Mutations in a nanobody modelled against a DUF2147 domain-containing protein

Target, a DUF2147 domain-containing protein from Alphaproteobacteria: MLRTIAAAAAFSCVAVAAQASELDGLWTTPTDGGVVEIFDCGGGVCARVVDAGPLRGQPGLTDIRNKDHALRGRPLKGLLVLQGFRGGPKTWAGGKAYDPATGDAAQTATLTLVSGQVLHVKGCVGPFCRTQVWRRKADAAL

Starting nanobody (the binder), numbered sequentially along the chain: QVQLQESGGGLVQPGGSLRLSCAASGTDISDLAMGWYRQAPGKERELVASILISGRTKYAESVEGRFTISRDNVKNTLYLQMNSLKPEDTAMYYCRDIFASSWGQGTQVTVSS

Predicted complex (target, then binder):
């Protein structure tokens, strides 16, 4: 008599709900007229370009300063500039950061919420680090 | 190059409903902060509804509870569902990236008995 032990592997379908972070919303960047939206992209905190000074005269402007020539054709409007940051409520890490104004991609990057209105975006390439100060912009008001 | 085309306007009686569509090409609409605007004759354009990349929405006080902005990322289309329409909703309606500077042709909504 062989006893069949049916191990019911309960598939815990823990739906990882999209988590609103304290970073969500609109931020101004130090780049000329830059505005980004920070949002939950399902695997962490992301940001996309929603406006920039150069776009007001050239709405079809592309990522022309990218070091990878194959990426230069992608539109600047909607460009992903932060991707996959995790952590909080004060510091997020483990993501990718890209600055289309310089074409620089950080090897490591850290987001630090200094206050409800001020975010430090630090990116490093080897020993060289730069920090941008992003300031919360009121949601698009009606 | 982003291109937007409004449609779905028409003549409707007070209390009626319409759904406006904004078909997008040249980008994914889910990557944009989008808005519906309207302009009545002799008045300035006003933002009536917005949807951010996150999906967060906002409405003008005059339309809140009656209008619903939404998007279908598969069809790459923005919508404005307009219920309980009033004569004061009569206007040309436009969709746009909130931060853009140019306008499409729009779609006319006329609410008249």
């Amino acid at each position: 008599m062989l006893r069949t032990i049916a191990a019911a592997a309960a598939f815990s379908c823990v739906a990882v709900a999209a988590q609103a972070s304290e970073l969500d919303g609109l931020w101004t960047t130090p780049t000329d007229g830059g505005v980004v939206e920070i949002f939950d992209c399902g695997g962490g905190v992301c940001a996309r370009v929603v406006d920039a000074g150069p776009l007001r005269g050239q709405p079809g402007l592309t990522d022309i300063r990218n070091k990878d020539h194959a990426l230069r054709g992608r539109p600047l409007k909607g460009l992903l500039v932060l991707q996959g940051f995790r952590g909080g409520p004060k510091t997020w890490a483990g993501g990718k950061a890209y600055d289309p104004a310089t074409g620089d991609a950080a090897q490591t990057a850290t987001l630090t919420l200094v206050s409800g209105q001020v975010l430090h975006v630090k990116g490093c390439v080897g020993p060289f680090c730069r920090t941008q100060v992003w300031r919360r912009k009121a949601d698009a008001a009606l | 190059q982003v291109q937007l085309q409004e449609s779905g306007g028409g003549l409707v009686q007070p209390g009626g409903s319409l759904r406006l569509s904004c078909a997008a090409s040249g980008t994914d609409i889910s990557d944009l902060a989008m808005g519906w605007y309207r302009q009545a004759p002799g008045k300035e354009r006003e933002l009536v509804a917005s949807i951010l990349i996150s999906g967060r929405t906002k409405y003008a006080e005059s339309v809140e509870g009656r209008f619903t902005i939404s998007r279908d990322n598969v069809k790459n289309t923005l919508y404005l569902q307009m219920n309980s329409l009033k004569p004061e909703d009569t206007a040309m309606y436009y969709c746009r990236d909130i931060f853009a500077s140019s306008w499409g042709q729009g779609t006319q909504v006329t609410v008249s008995s």

All structures and effects on binding are computed from models of the complex, and none is measured.

1. Variant S101N, assessed against the target, shows a predicted loss in affinity. Binder S101, in CDR3, only grazes target R56, yet with the larger asparagine the model cannot place the nanobody reliably. So marginal a contact does not explain the loss. The starting design remains the current lead.

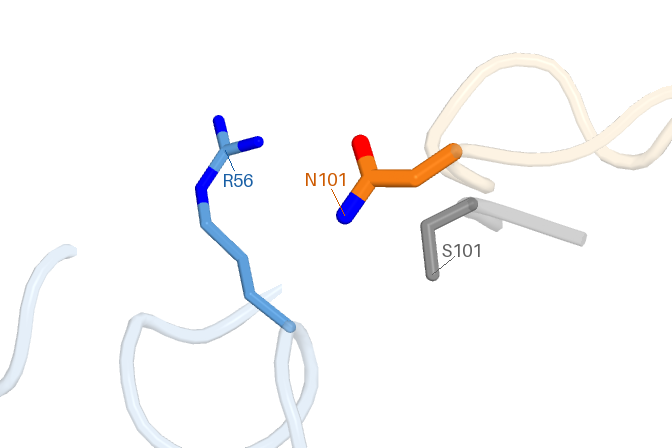
S101N near target R56, with the old side chain in gray, the new one in orange and target residues in blue. Only one of the repeated predictions is pictured each time, with dashes for its possible hydrogen bonds; the text counts only contacts that most of the models share.

2. With D97A/F99L, both in CDR3, binding holds roughly steady, per model. Alanine gives up the salt bridge from binder D97 to target K77. Leucine keeps the contact F99 makes with target K137, but exchanges V50 and D51 for V35. The nanobody also shifts, losing the salt bridge from its D31 to target R48, among other contacts. In return, binder R56 pairs with target D24, and binder L52 and S54 reach target G25 and F39, respectively. These gains may offset the losses, and neither mutation is kept.

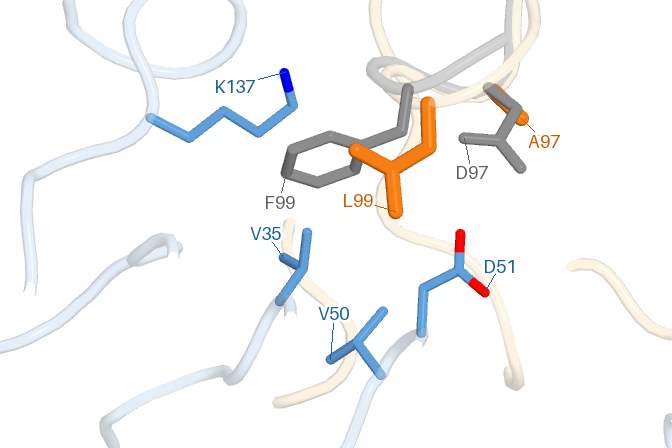
D97A/F99L with target V35, V50, D51 and K137, the old binder overlaid on the new pose.

3. S54Q/I98V: a much worse binder, by prediction. Binder S54, in CDR2, hydrogen-bonds to target E37, partly through the backbone, while I98 in CDR3 has no persistent partner. The candidate has no dependable binding mode. Glutamine may be too long to sit beside the target strand carrying E37, but the paired mutations cannot be separated, and both are dropped.

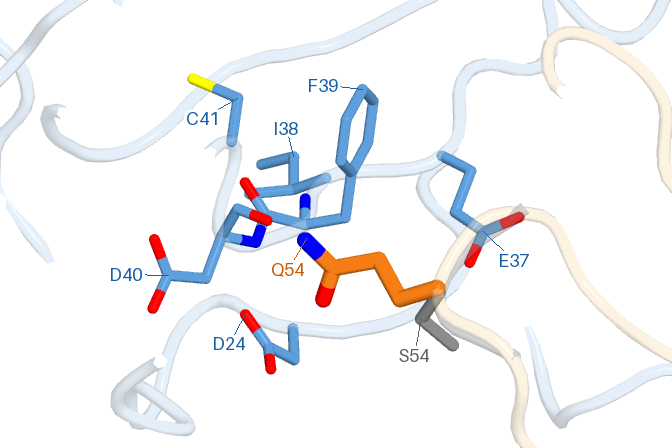
S54Q near target D24, E37 and F39, overlaid on the earlier design's pose.

4. R56L/I98L is computed to be unfavorable for binding. Binder R56, in CDR2, forms a salt bridge with target D139 that leucine cannot make, and the candidate's placement becomes uncertain. Losing that charge pair is a plausible cause, although the change at binder I98 may contribute. The current lead is unchanged.

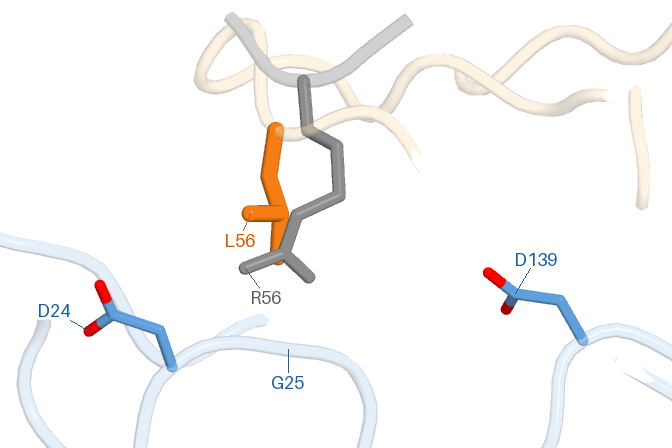
R56L near target D24, G25 and D139.

5. Introducing L32H brings a predicted improvement in binding. This CDR1 residue lies against target K77 both before and after, so the contacts alone do not account for the gain. A polar ring may suit the surroundings of an exposed lysine better than leucine does. The candidate becomes the current lead.

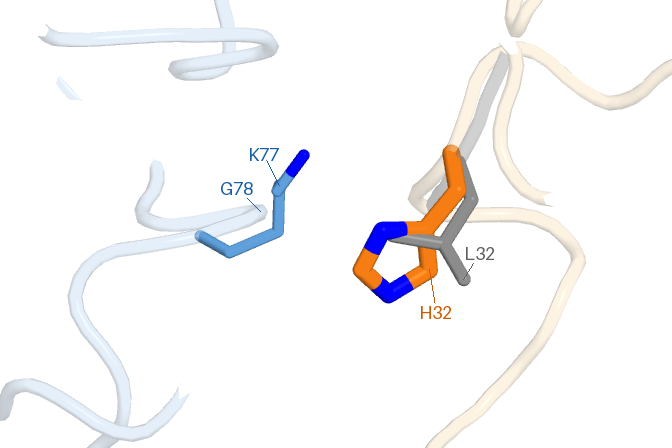
L32H beside target K77 and G78.

6. Variant I53H shows a large predicted loss in affinity. Binder I53, in CDR2, makes a backbone hydrogen bond to target E37 and nestles among E37, F39 and R48. With histidine, no reliable complex emerges. A branched aliphatic side chain probably fits the target's phenylalanine and the carbon stems of its charged neighbors better than a flat, polar ring. I53 is retained.

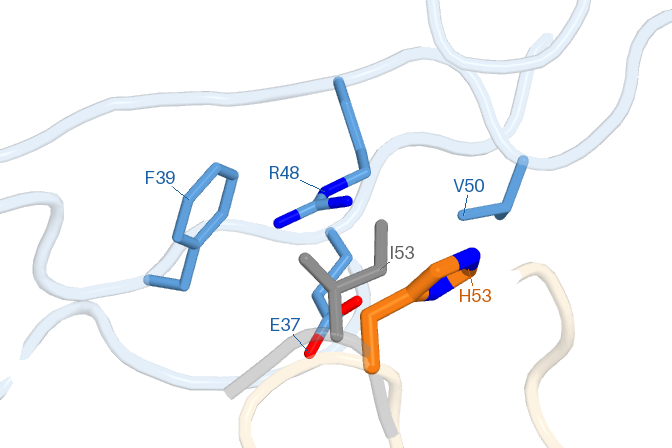
I53H among target E37, F39, R48 and V50.

7. With K58N, binding drops sharply, per model. In the current lead, binder K58 in CDR2 forms a salt bridge with target D139 and touches L142. Asparagine is shorter and uncharged, and the model no longer settles on a binding mode. In this sequence background, the lysine's reach or charge appears to matter, and the mutation is not kept.

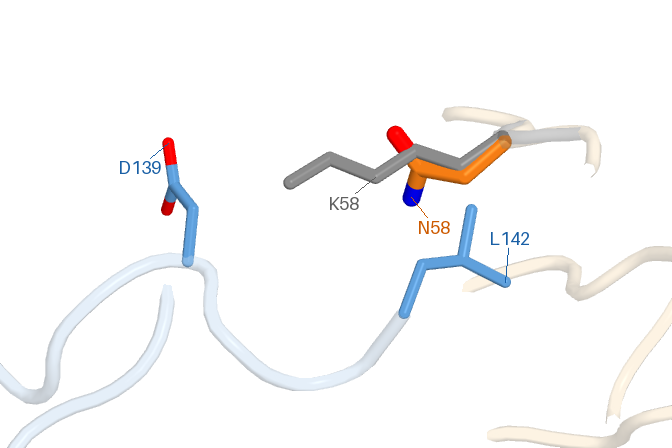
K58N near target D139 and L142, overlaid on the earlier design's pose.

8. L52S/F99Y: a far worse predicted binder. Binder L52 in CDR2 rests against target E37, and F99 in CDR3 lies across V50, D51 and K137. The candidate cannot be positioned with any certainty. Serine removes nonpolar bulk, while tyrosine adds a hydroxyl that may lack room or a partner. Either could be responsible, and both are discarded.

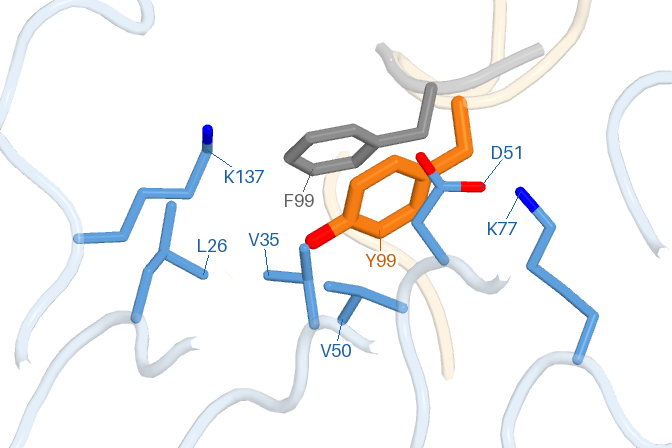
F99Y near target V35, V50, D51 and K137, overlaid on the earlier design's pose.

9. D31I is predicted to be strongly favorable. Binder D31, in CDR1, touches target R48 and forms a salt bridge with it. Isoleucine gives up the charge pair, stays against R48 and also reaches target G78. An exposed salt bridge often contributes little, and covering the arginine's stem and the neighboring glycine with a nonpolar group is probably worth more here. This candidate becomes the current lead.

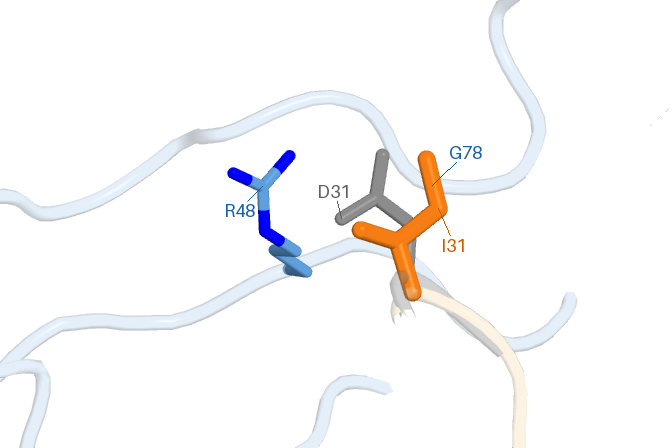
D31I beside target R48 and G78.

10. Introducing A33V yields a modelled improvement in binding. Binder A33, in CDR1, makes no lasting contact, whereas valine reaches target V50. The added methyl groups likely fill a gap over this hydrophobic strand residue, which binder F99 also touches. The mutation joins H32 and I31 in the current lead.

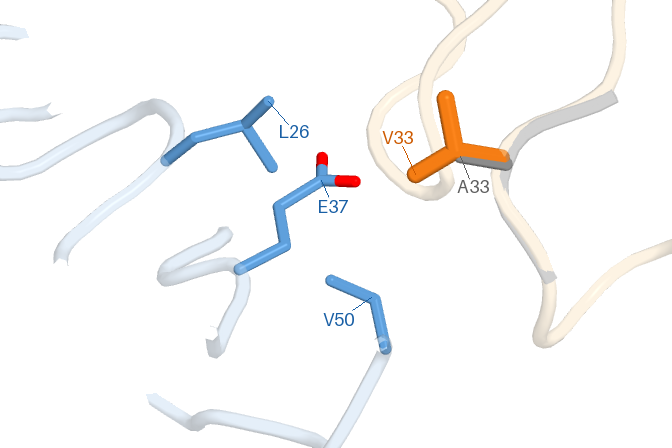
A33V near target L26, E37 and V50.

11. Variant F99S shows a large computed loss in affinity. In the current lead, binder F99 spans target V35, V50, D51 and K137. Small, polar serine cannot cover that surface, and the predicted arrangement becomes unreliable. Together with the tolerance of leucine in candidate 2, this suggests that the position needs nonpolar bulk. F99 stays.

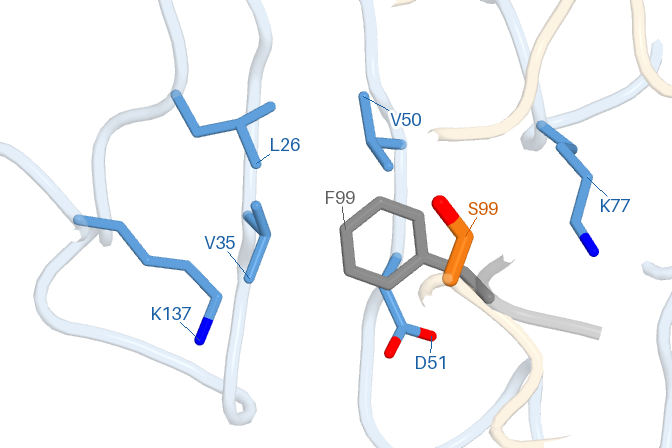
F99S near target V35, V50, D51 and K137.

12. With S54G/K58N, binding rises, per model. Glycine at binder position 54 keeps the backbone hydrogen bond to target E37 and loses the one made by the serine side chain. At position 58, asparagine replaces the salt bridge to target D139 with a hydrogen bond and leaves L142, which binder I98 and F99 now touch. The contrast with candidate 7 suggests that N58 depends on its background, which now includes I31, V33 and G54. Both mutations enter the current lead.

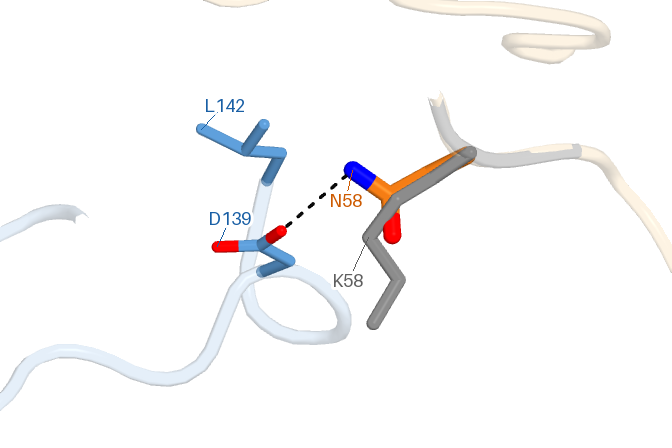
K58N beside target D139 and L142.

13. N58K: a worse binder, according to the model. This reversal restores lysine while keeping G54. The lysine touches target L142, but neither keeps the hydrogen bond to D139 nor recovers its former salt bridge. Binder I98 and F99 lose L142, while framework residue L47 gains target A141. Asparagine is therefore preferred in this background, perhaps because it engages D139 while leaving L142 accessible to CDR3. N58 is retained.

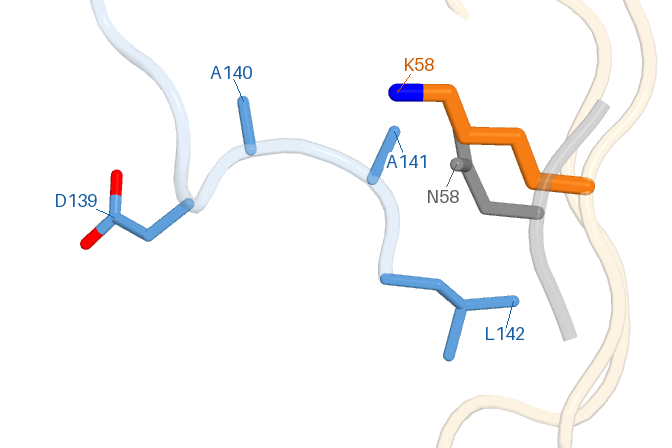
N58K near target D139, A140, A141 and L142.

14. I31T/I53Y is computed to be strongly unfavorable. Both binder isoleucines lie against target R48, with I31 also reaching G78 and I53 also reaching E37 and F39. The candidate yields no trustworthy pose. Threonine offers less nonpolar surface, and tyrosine places a ring where histidine already fared poorly, but their separate effects are unknown. The current lead stands.

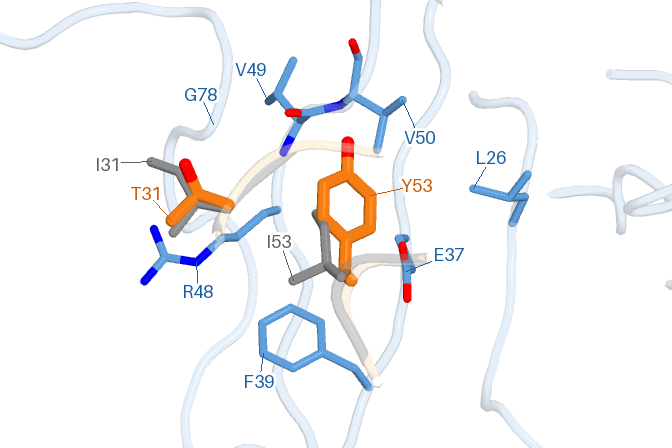
I31T/I53Y near target E37, F39, R48 and G78, overlaid on the earlier design's pose.

15. Introducing R56V/D97L produces a steep predicted decline in binding. The mutations remove the salt bridges from binder R56 to target D139 and from binder D97 to target K77, and the model cannot place the nanobody convincingly. Leaving both target charges facing nonpolar side chains is a likely cause, though neither mutation can be singled out. Neither is adopted.

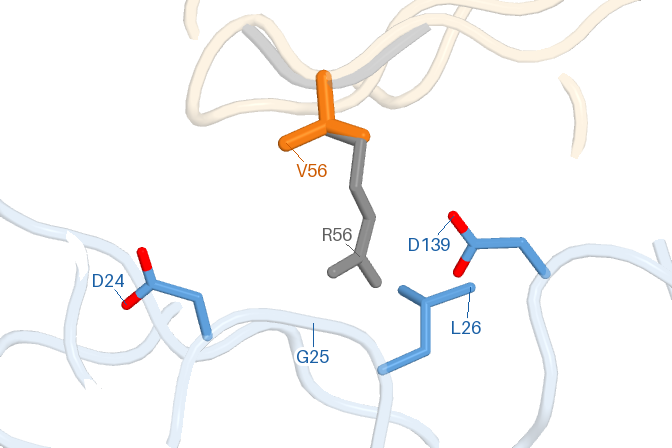
R56V near target D24, G25, L26 and D139, overlaid on the earlier design's pose.

16. Variant D97H shows a large predicted loss in affinity. Histidine loses the salt bridge to target K77 and finds no stable contact in its place. The nanobody shifts, and the hydrogen bond from binder N58 to target D139 disappears. Because alanine was tolerated alongside F99L in candidate 2, the lost charge may not be the whole explanation, and the ring's bulk may also matter. D97 stays.

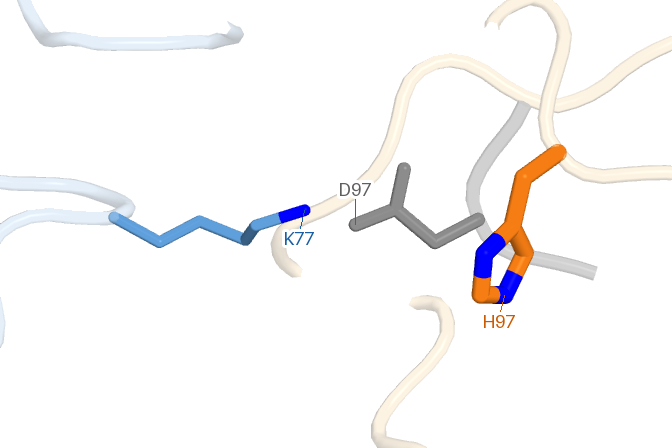
D97H beside target K77.

The best design overall is candidate 12, which carries D31I/L32H/A33V/S54G/K58N. It is predicted to bind far better than the starting nanobody, and its interface is modelled with confidence.

Final sequence: QVQLQESGGGLVQPGGSLRLSCAASGTDISIHVMGWYRQAPGKERELVASILIGGRTNYAESVEGRFTISRDNVKNTLYLQMNSLKPEDTAMYYCRDIFASSWGQGTQVTVSS

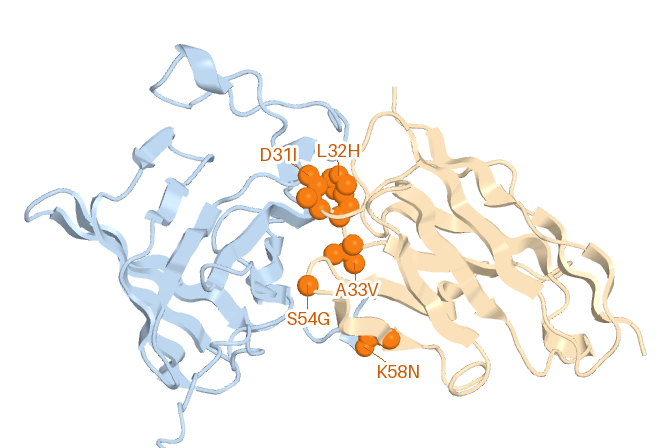
The final complex, with the target in pale blue, the binder in pale orange and the side chains that differ from the start as orange spheres.

The predictions favor a binder that covers the target's strands with well-fitted nonpolar side chains. Binder I31 lies against target R48 and G78, V33 against V50, L52 against E37, and I53 among E37, F39 and R48. Position 99 appears to need a bulky hydrophobic residue, with phenylalanine spanning target V50, D51, K137 and L142. Binder L47 and I98 also touch L142.

Around this core, the models favor backbone hydrogen bonds from binder positions 53 and 54 to target E37, with a small residue at 54. Target K77 is met by an acid at binder position 97 and histidine at 32. Target D139 is met by arginine at 56 and asparagine at 58, the latter favored only in the background of I31, V33 and G54.

The predictions argue against rings at binder position 53, serine at 99, histidine at 97 and asparagine at 101. Glutamine at 54 and nonpolar replacements at 56 are also suspect, though they appear only in paired mutations. Salt bridges are best judged individually, since the largest predicted gain comes from trading the one to target R48 for nonpolar contact.